The target was a catalytic lytic transglycosylase from an unclassified Polaromonas, and the sequence used may represent one domain of it. Its binding site was a largely helical surface of aromatic and aliphatic side chains, interspersed with polar ones.

Target sequence: MATDLAQPFSTPSEQCIVPASTYHTVNPYVLRSILTVESGLKSSAIGKNRNGSVDIGIGQINSIHLKELSQFGIGPTHLQDACIGTYVAAWHLKKAIAERGNTWEGVASYHSRTPYFNKRYQALIVNEMIRSGAMQGQLLPVPPLNPLDLGASGSRGGLKAAAAGDSQGSSVIIFDTRQ

The starting design was a 73-residue minibinder: MKKKIYIFILYNKKGKLVKIIPARSESEGKKKVKDFKESVKNKKDIFVDQVIIDEEQAEIFIKLLKFFQKLLK

Predicted starting complex, target first:
Amino acid sequence: MATDLAQPFSTPSEQCIVPASTYHTVNPYVLRSILTVESGLKSSAIGKNRNGSVDIGIGQINSIHLKELSQFGIGPTHLQDACIGTYVAAWHLKKAIAERGNTWEGVASYHSRTPYFNKRYQALIVNEMIRSGAMQGQLLPVPPLNPLDLGASGSRGGLKAAAAGDSQGSSVIIFDTRQ
Amino acid sequence: MKKKIYIFILYNKKGKLVKIIPARSESEGKKKVKDFKESVKNKKDIFVDQVIIDEEQAEIFIKLLKFFQKLLK
Repeated sequence: MATDLAQPFSTPSEQCIVPASTYHTVNPYVLRSILTVESGLKSSAIGKNRNGSVDIGIGQINSIHLKELSQFGIGPTHLQDACIGTYVAAWHLKKAIAERGNTWEGVASYHSRTPYFNKRYQALIVNEMIRSGAMQGQLLPVPPLNPLDLGASGSRGGLKAAAAGDSQGSSVIIFDTRQ
Repeated sequence: MKKKIYIFILYNKKGKLVKIIPARSESEGKKKVKDFKESVKNKKDIFVDQVIIDEEQAEIFIKLLKFFQKLLK
């Protein structure tokens, strides 16, 4: 049965993905893919950014958002709870989609609105959707994290190969919220 | 061992939060959900999710859910 193979929300760290997605009207497979790319589904994850802010928890919620959340008593340790972190991540994803559109660009603005990093994140999320079986297709090439390394592949062959790999038959991948 | 609380989250068909029901067990929570649904006119329009959270996080979690509803207006 296909349902037996499609039980992606079975671990304790994943228990709140479906409820949070329902609550914020976002696609649960997209949300799971974001949480996987951000933290590997690890609620204790902490990332440091160059500007001194930190990314906290399963959704790697930036500490700048704590200003809003702290008025309700929500601090950094709460964001390390897998369920609280998942609900905040779903809220952040919903805001990204509402502001930038129900598109892969809108989804990827969860991470960045800078075009290079946005397109890189789109590939990371689509690839995670494919790896998890939520989407069919071949894995997309992922641009390097450092844009200067893309320049290192600026030879004619590398450039053309990257451009060909980004094309998906001229159609934009429009993700379906299903909720 | 940390004590767990079941949180049942009830929405209407428009996605608006209708009720939050905490319970110490799944069976207790399901009974309270049933009683609530029987007290409303459009019980078929009520969707229910449940989560299990550490007891010490339950109050903060409930406040967070209510906060999100205010922001999503």

The binder's third strand lay against target Gln15, Cys16, Pro19, Cys83 and Ile84, while its second helix covered a surface including Tyr23, Phe72, Ile74, Tyr87 and Trp91. All structures and binding effects described here, however plausible, were computed rather than measured. Each design was made from the best one so far, the incumbent, and compared with it. Mutations always refer to the binder.

## Design 1: D49V

D49V, in the third strand, amounted to a large downgrade in predicted binding and was discarded. Both aspartate and valine touched target Pro19, so the contacts did not explain the result. The loss of negative charge may have mattered.

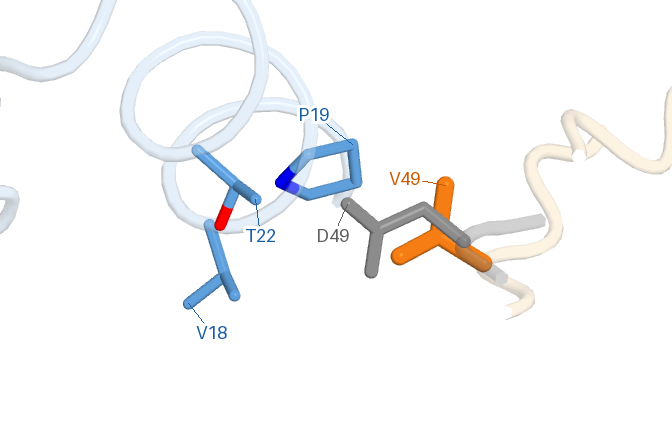
D49V beside target Pro19 and Thr22, with the old side chain in gray, the new one in orange and target residues in blue. In every panel, a dashed line is a polar contact in that particular model; a bond that most other predictions lack is treated as absent in the text.

## Design 2: L72F

The computed reading of L72F was that it probably made no real difference, and the incumbent stood. Near the end of the second helix, leucine had only grazed target His24, whereas phenylalanine reached Trp91, Lys94 and Lys95. Extra contact at this edge apparently added little.

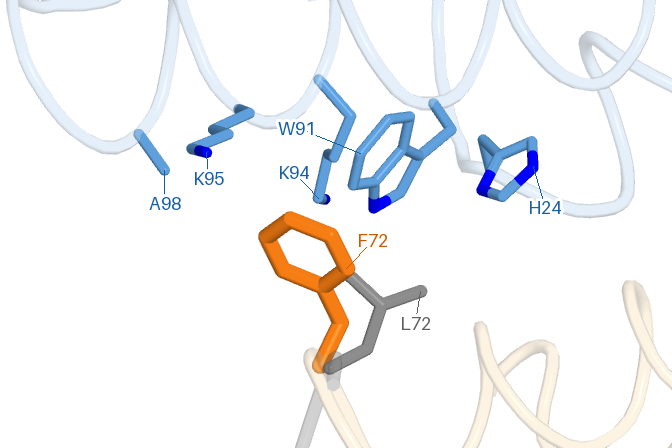
L72F with target His24, Trp91, Lys94 and Lys95.

## Design 3: F68V

F68V gave a binder predicted to be far looser than the incumbent and was rejected. From the second helix, phenylalanine had contacted target Tyr23, His24, Tyr87, Val88 and Trp91. Valine kept only His24 and Trp91, suggesting that it was too small to fill this aromatic pocket.

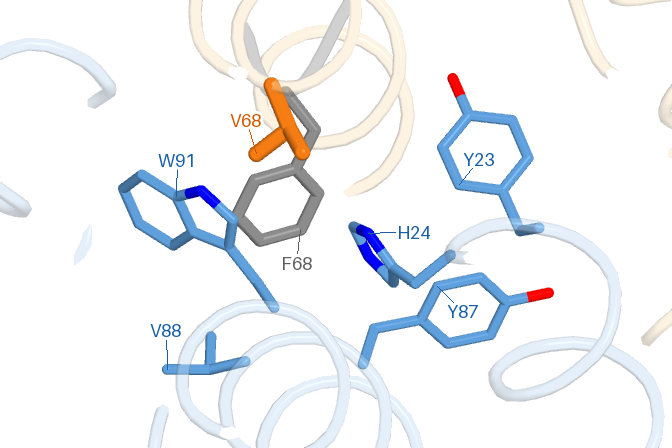
F68V among target Tyr23, His24, Tyr87, Val88 and Trp91.

## Design 4: K63Y and F67Y

In this binder, the helix mutations K63Y and F67Y reduced predicted binding, and neither was kept. Tyr63 rested against target Phe72, which lysine had scarcely reached, and Tyr67 preserved the existing contact with that ring. Placing hydroxyl groups near a nonpolar surface may have been costly, but neither mutation was tested alone.

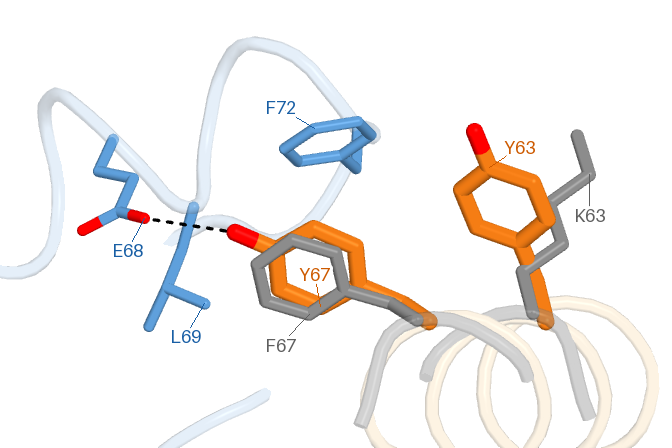
K63Y and F67Y near target Glu68, Leu69 and Phe72.

## Design 5: G15Y and F68W

G15Y with F68W appeared to improve modelled binding, and this design became the incumbent. In a binder loop, Tyr15 reached target Thr22, where glycine had made no steady contact. Trp68 kept the pocket partners of phenylalanine, although binder Leu71 lost touch with target Trp91. The larger ring may have filled the pocket better, but the gain could have come from either mutation or both.

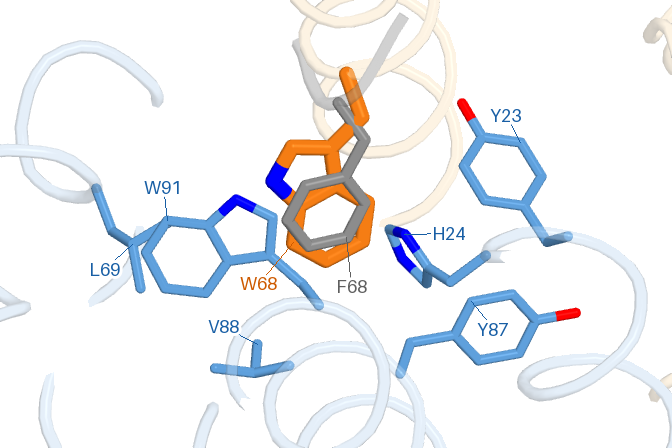
F68W surrounded by target Tyr23, His24, Tyr87, Val88 and Trp91.

## Design 6: F61W and L65V

When F61W and L65V were introduced into the second helix, binding was predicted to weaken greatly, and both were discarded. Phe61 had contacted target Cys83 and Tyr87, while Leu65 had lain against Tyr23 and Tyr87 with a backbone hydrogen bond to Tyr23. The mutant could not be placed reliably on the target, so its contacts were unknown. Crowding by tryptophan and valine's poor helix propensity were both possible causes.

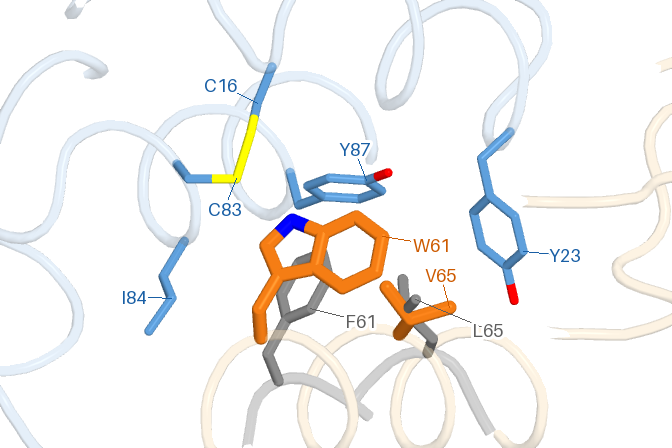
F61W and L65V with target Tyr23, Cys83, Ile84 and Tyr87.

## Design 7: Q57L

Q57L represented an upgrade in predicted binding and joined G15Y and F68W in the incumbent. Early in the second helix, glutamine had touched target Ile84, and leucine retained that contact while also reaching Asp81. A nonpolar side chain probably suited the hydrophobic surface of Ile84 better than an amide did.

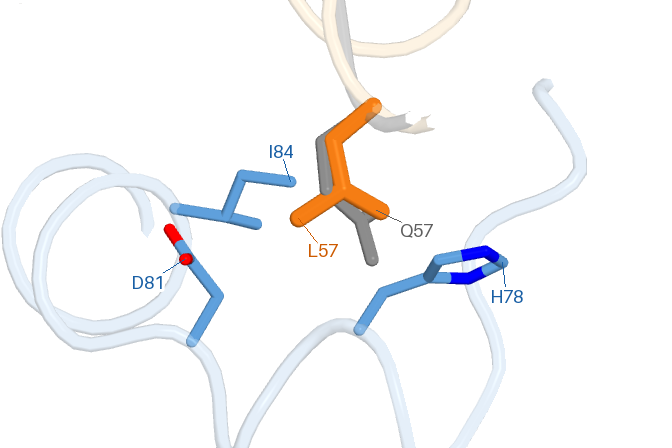
Q57L beside target His78, Asp81 and Ile84.

## Design 8: Y11Q

The prediction for Y11Q, in the first strand, was probably no real change in affinity, so tyrosine stayed. Glutamine kept target Tyr23 but lost Thr22. Elsewhere, binder Phe61 lost target Cys83, and binder Gln69 lost its backbone hydrogen bond to Tyr23. New contacts from binder Ile9 to Tyr23 and binder Leu71 to Trp91 may have compensated.

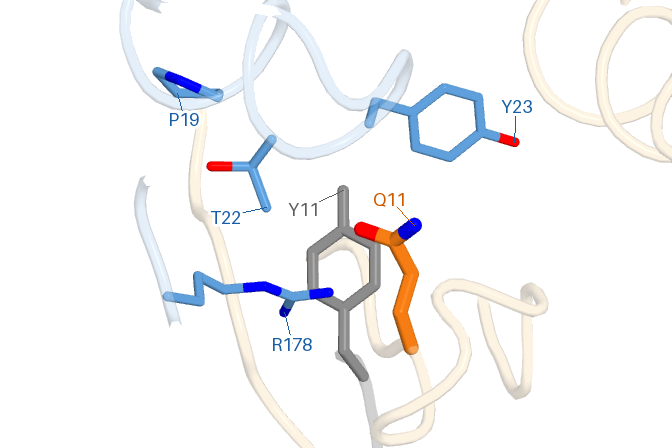
Y11Q near target Pro19, Thr22 and Tyr23.

## Design 9: F61L and L65W

With F61L and L65W, the binder was computed to be much looser than the incumbent, which remained in place. Leu61 kept target Tyr87 but lost Cys83. Trp65 retained leucine's partners, yet neighbouring binder Trp68 lost target Val88, perhaps through crowding. Gains elsewhere, including a salt bridge from binder Asp49 to target Arg178, did not rescue the pair.

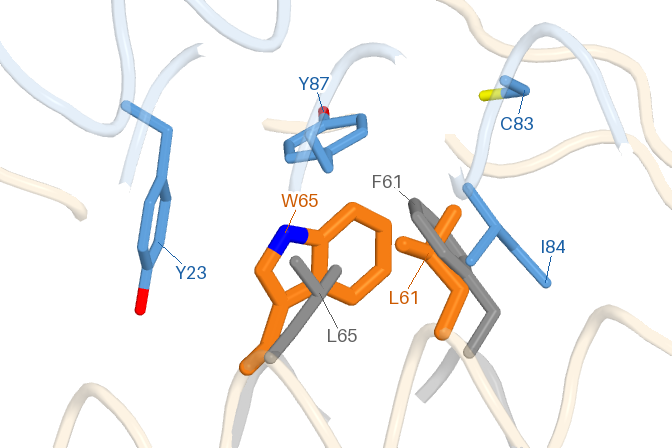
F61L and L65W with target Tyr23, Cys83, Ile84 and Tyr87.

## Design 10: Y11Q and I52V

In this binder, Y11Q with I52V did not appreciably alter predicted binding, and neither was adopted. Gln11 again kept target Tyr23 and gave up Thr22. In the third strand, Val52 preserved the hydrogen bond to target Gln15, as expected of an interaction made through the backbone.

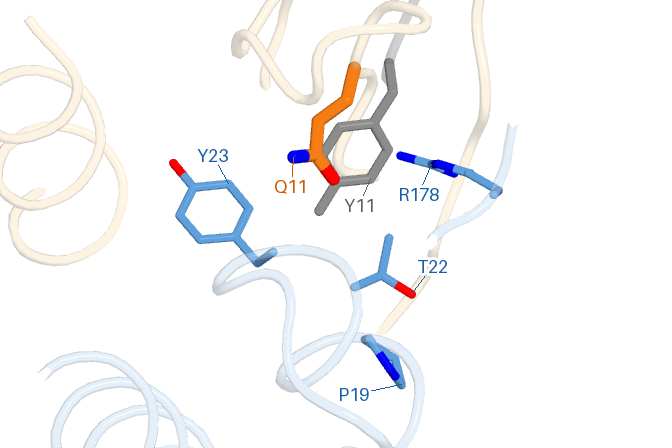
Y11Q with target Pro19, Thr22, Tyr23 and Arg178.

## Design 11: D49S

D49S appeared to impair modelled binding and was dropped. Serine still touched target Pro19, so the contacts again offered no explanation. Since a polar replacement and a hydrophobic one had both fared worse than aspartate, the carboxylate seemed more important than polarity alone.

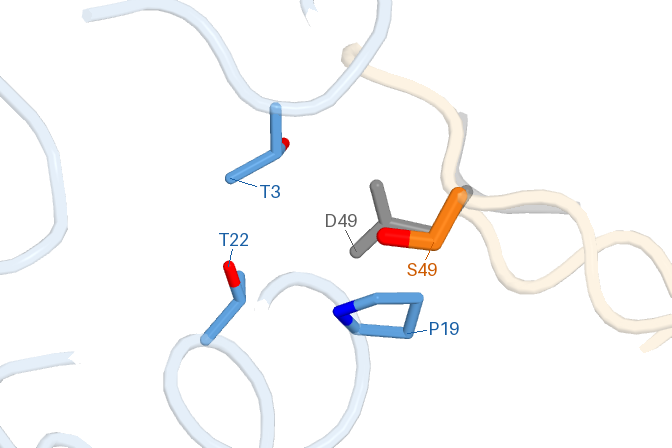
D49S near target Thr3, Pro19 and Thr22.

## Design 12: Y11F and I60N

Introducing Y11F and I60N was predicted to weaken binding, and the incumbent was retained. Phe11 kept target Tyr23 but lost Thr22. In the second helix, Ile60 had nestled against target Ile74 and His78, whereas asparagine left Ile74 and hydrogen-bonded to His78 and the Gly73 backbone. These bonds may not have repaid the cost of removing water from the amide. The earlier tolerance at position 11 made I60N the likelier cause, though it was not isolated.

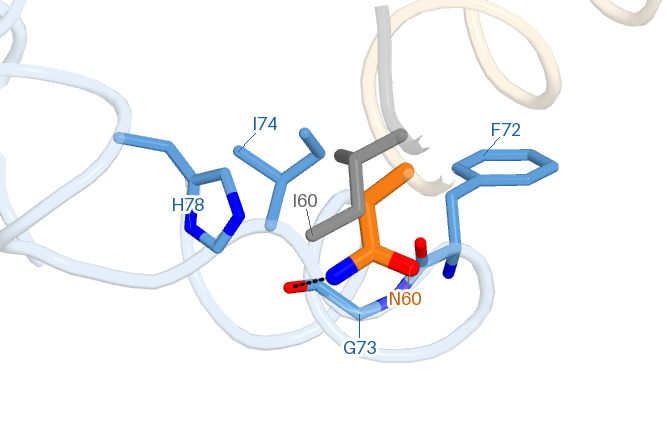
I60N beside target Gly73, Ile74 and His78.

## Design 13: I60V

I60V was best regarded as neutral for predicted binding and was not carried forward. Valine kept target His78 but lost Ile74. Contact with Ile74 therefore seemed dispensable here, at least while the side chain remained nonpolar.

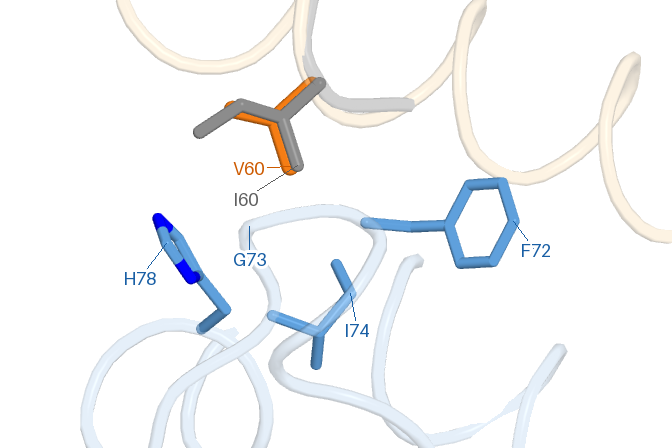
I60V with target Phe72, Gly73, Ile74 and His78.

## Design 14: Q69N

The computed verdict on Q69N was probably no real difference in affinity, and glutamine stayed. Late in the second helix, the shorter amide preserved the backbone hydrogen bond with target Tyr23, suggesting that the extra length was unnecessary. Binder Lys63 also gained contact with target Phe72.

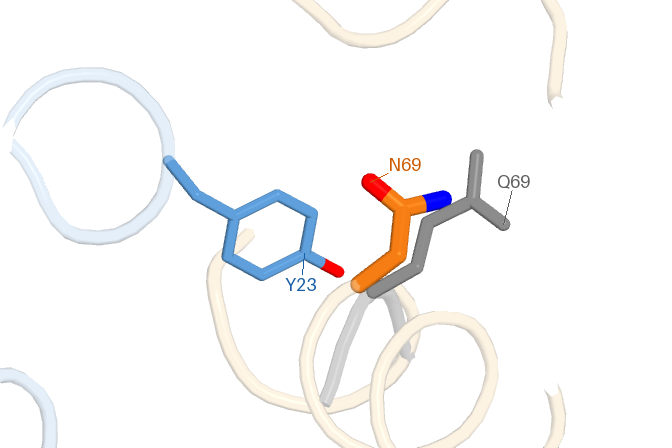
Q69N beside target Tyr23.

## Design 15: L57Q and L65I

L57Q with L65I yielded a binder predicted to be far looser than the incumbent, and both were rejected. Gln57 kept target Ile84 but lost Asp81, undoing an earlier gain and probably explaining part of the decline. Ile65 retained leucine's interactions with target Tyr23 and Tyr87. Its branching close to the backbone may have suited the helix less well, although the contacts showed no such penalty.

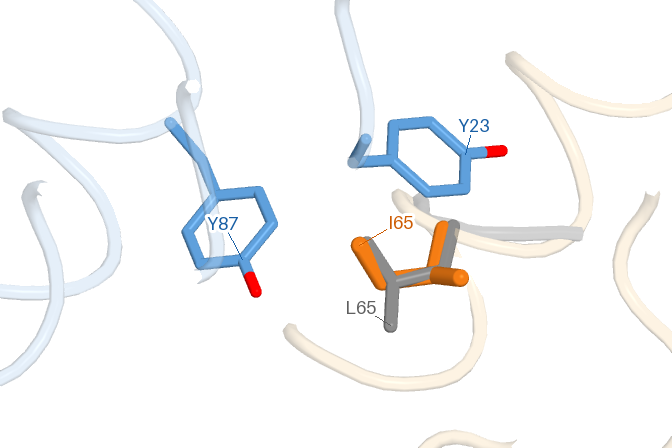
L65I with target Tyr23 and Tyr87.

## Design 16: Y11V and D49E

In this binder, Y11V and D49E left predicted binding about the same, and the incumbent stood. Val11 kept target Tyr23 and lost Thr22, while binder Ile9 and Tyr15 gained target Tyr23 and Thr25, respectively. Glu49 still touched target Pro19. Its tolerance in this pair was consistent with a preference for negative charge at position 49.

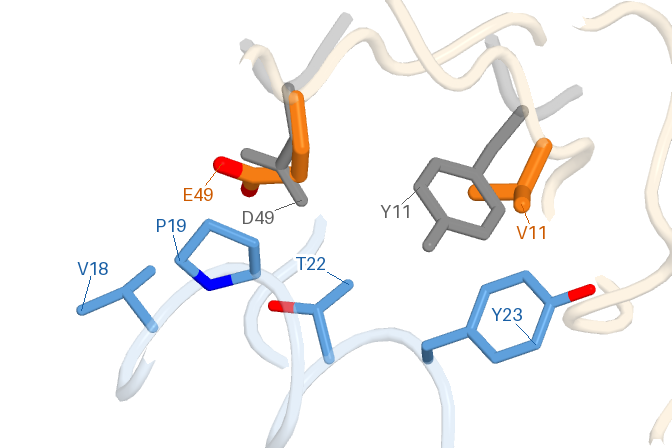
Y11V and D49E near target Val18, Pro19, Thr22 and Tyr23.

## Design 17: I53L and L64F

I53L with L64F appeared to impair modelled binding severely, and neither was kept. In the third strand, residue 53 shifted from target Ile84 to Cys83. In the second helix, Phe64 added target Phe72 and Tyr87 to leucine's contact with Ile74, but binder Ile60 lost Ile74 and binder Trp68 lost Tyr87. The new ring may have displaced its neighbours, although the two mutations could not be separated.

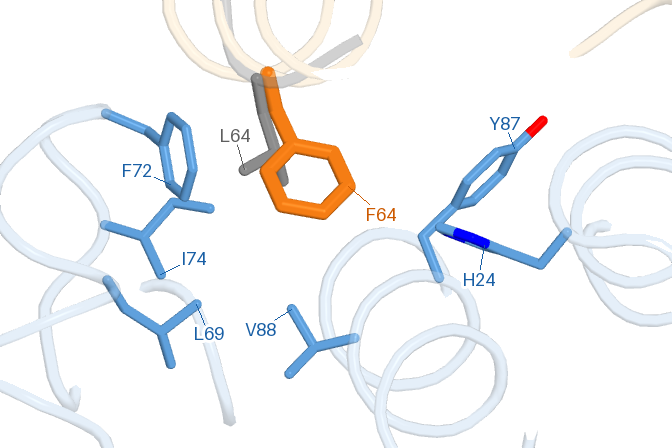
L64F among target Phe72, Ile74, Tyr87 and Val88.

## Design 18: I52E and K63H

With I52E and K63H introduced, binding was predicted to stay about the same, and the incumbent was unchanged. Glu52 maintained the backbone hydrogen bond to target Gln15, again suggesting that this side chain mattered little. His63, like lysine, only brushed target Phe72, which binder Leu64 now contacted.

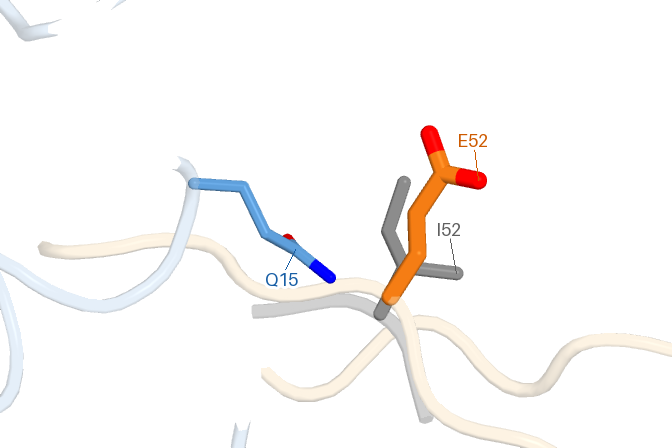
I52E beside target Gln15.

## The final design and the target's preferences

Design 7, carrying G15Y, F68W and Q57L, was the best overall: MKKKIYIFILYNKKYKLVKIIPARSESEGKKKVKDFKESVKNKKDIFVDQVIIDEELAEIFIKLLKFWQKLLK

It was predicted to bind far better than the starting design, and its interface was modelled with confidence.

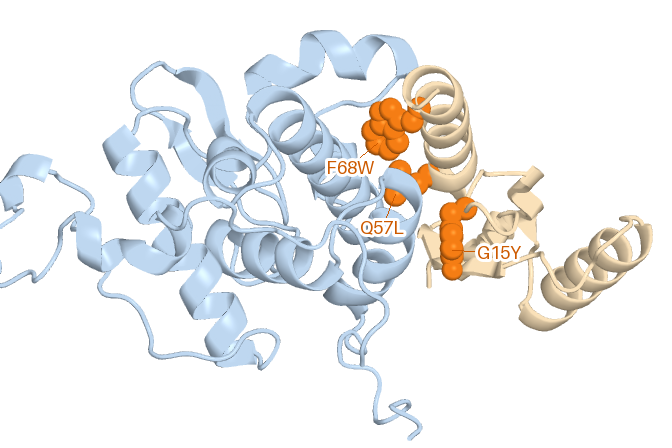
The final complex, with the target in pale blue, the binder in pale orange and the side chains changed by G15Y, F68W and Q57L as orange spheres.

The predictions favoured a closely fitted hydrophobic face on the binder's second helix. This called for a large aromatic at position 68, in the pocket lined by target Tyr23, His24, Tyr87, Val88 and Trp91, and for leucine over glutamine at 57, against target Ile84. Isoleucine or valine served at 60. Binder Phe61, Leu64 and Leu65 were best left alone, although they were only ever changed in paired mutations.

Along the third strand, the predictions favoured an acidic residue at 49, and the best design retained nonpolar Val51 and Ile53 and the backbone hydrogen bond from 52 to target Gln15. Binder Tyr15 added a loop contact with target Thr22 whose separate value remained unknown. Positions 11, 52, 63, 69 and 72 each accepted some substitution without predicted gain. The changes to avoid, on this computed evidence, were shrinking residue 68 and removing the charge at 49, and less certainly placing a polar residue at 60 or altering bulk and branching in the middle of the helix face, even when doing so created new contacts.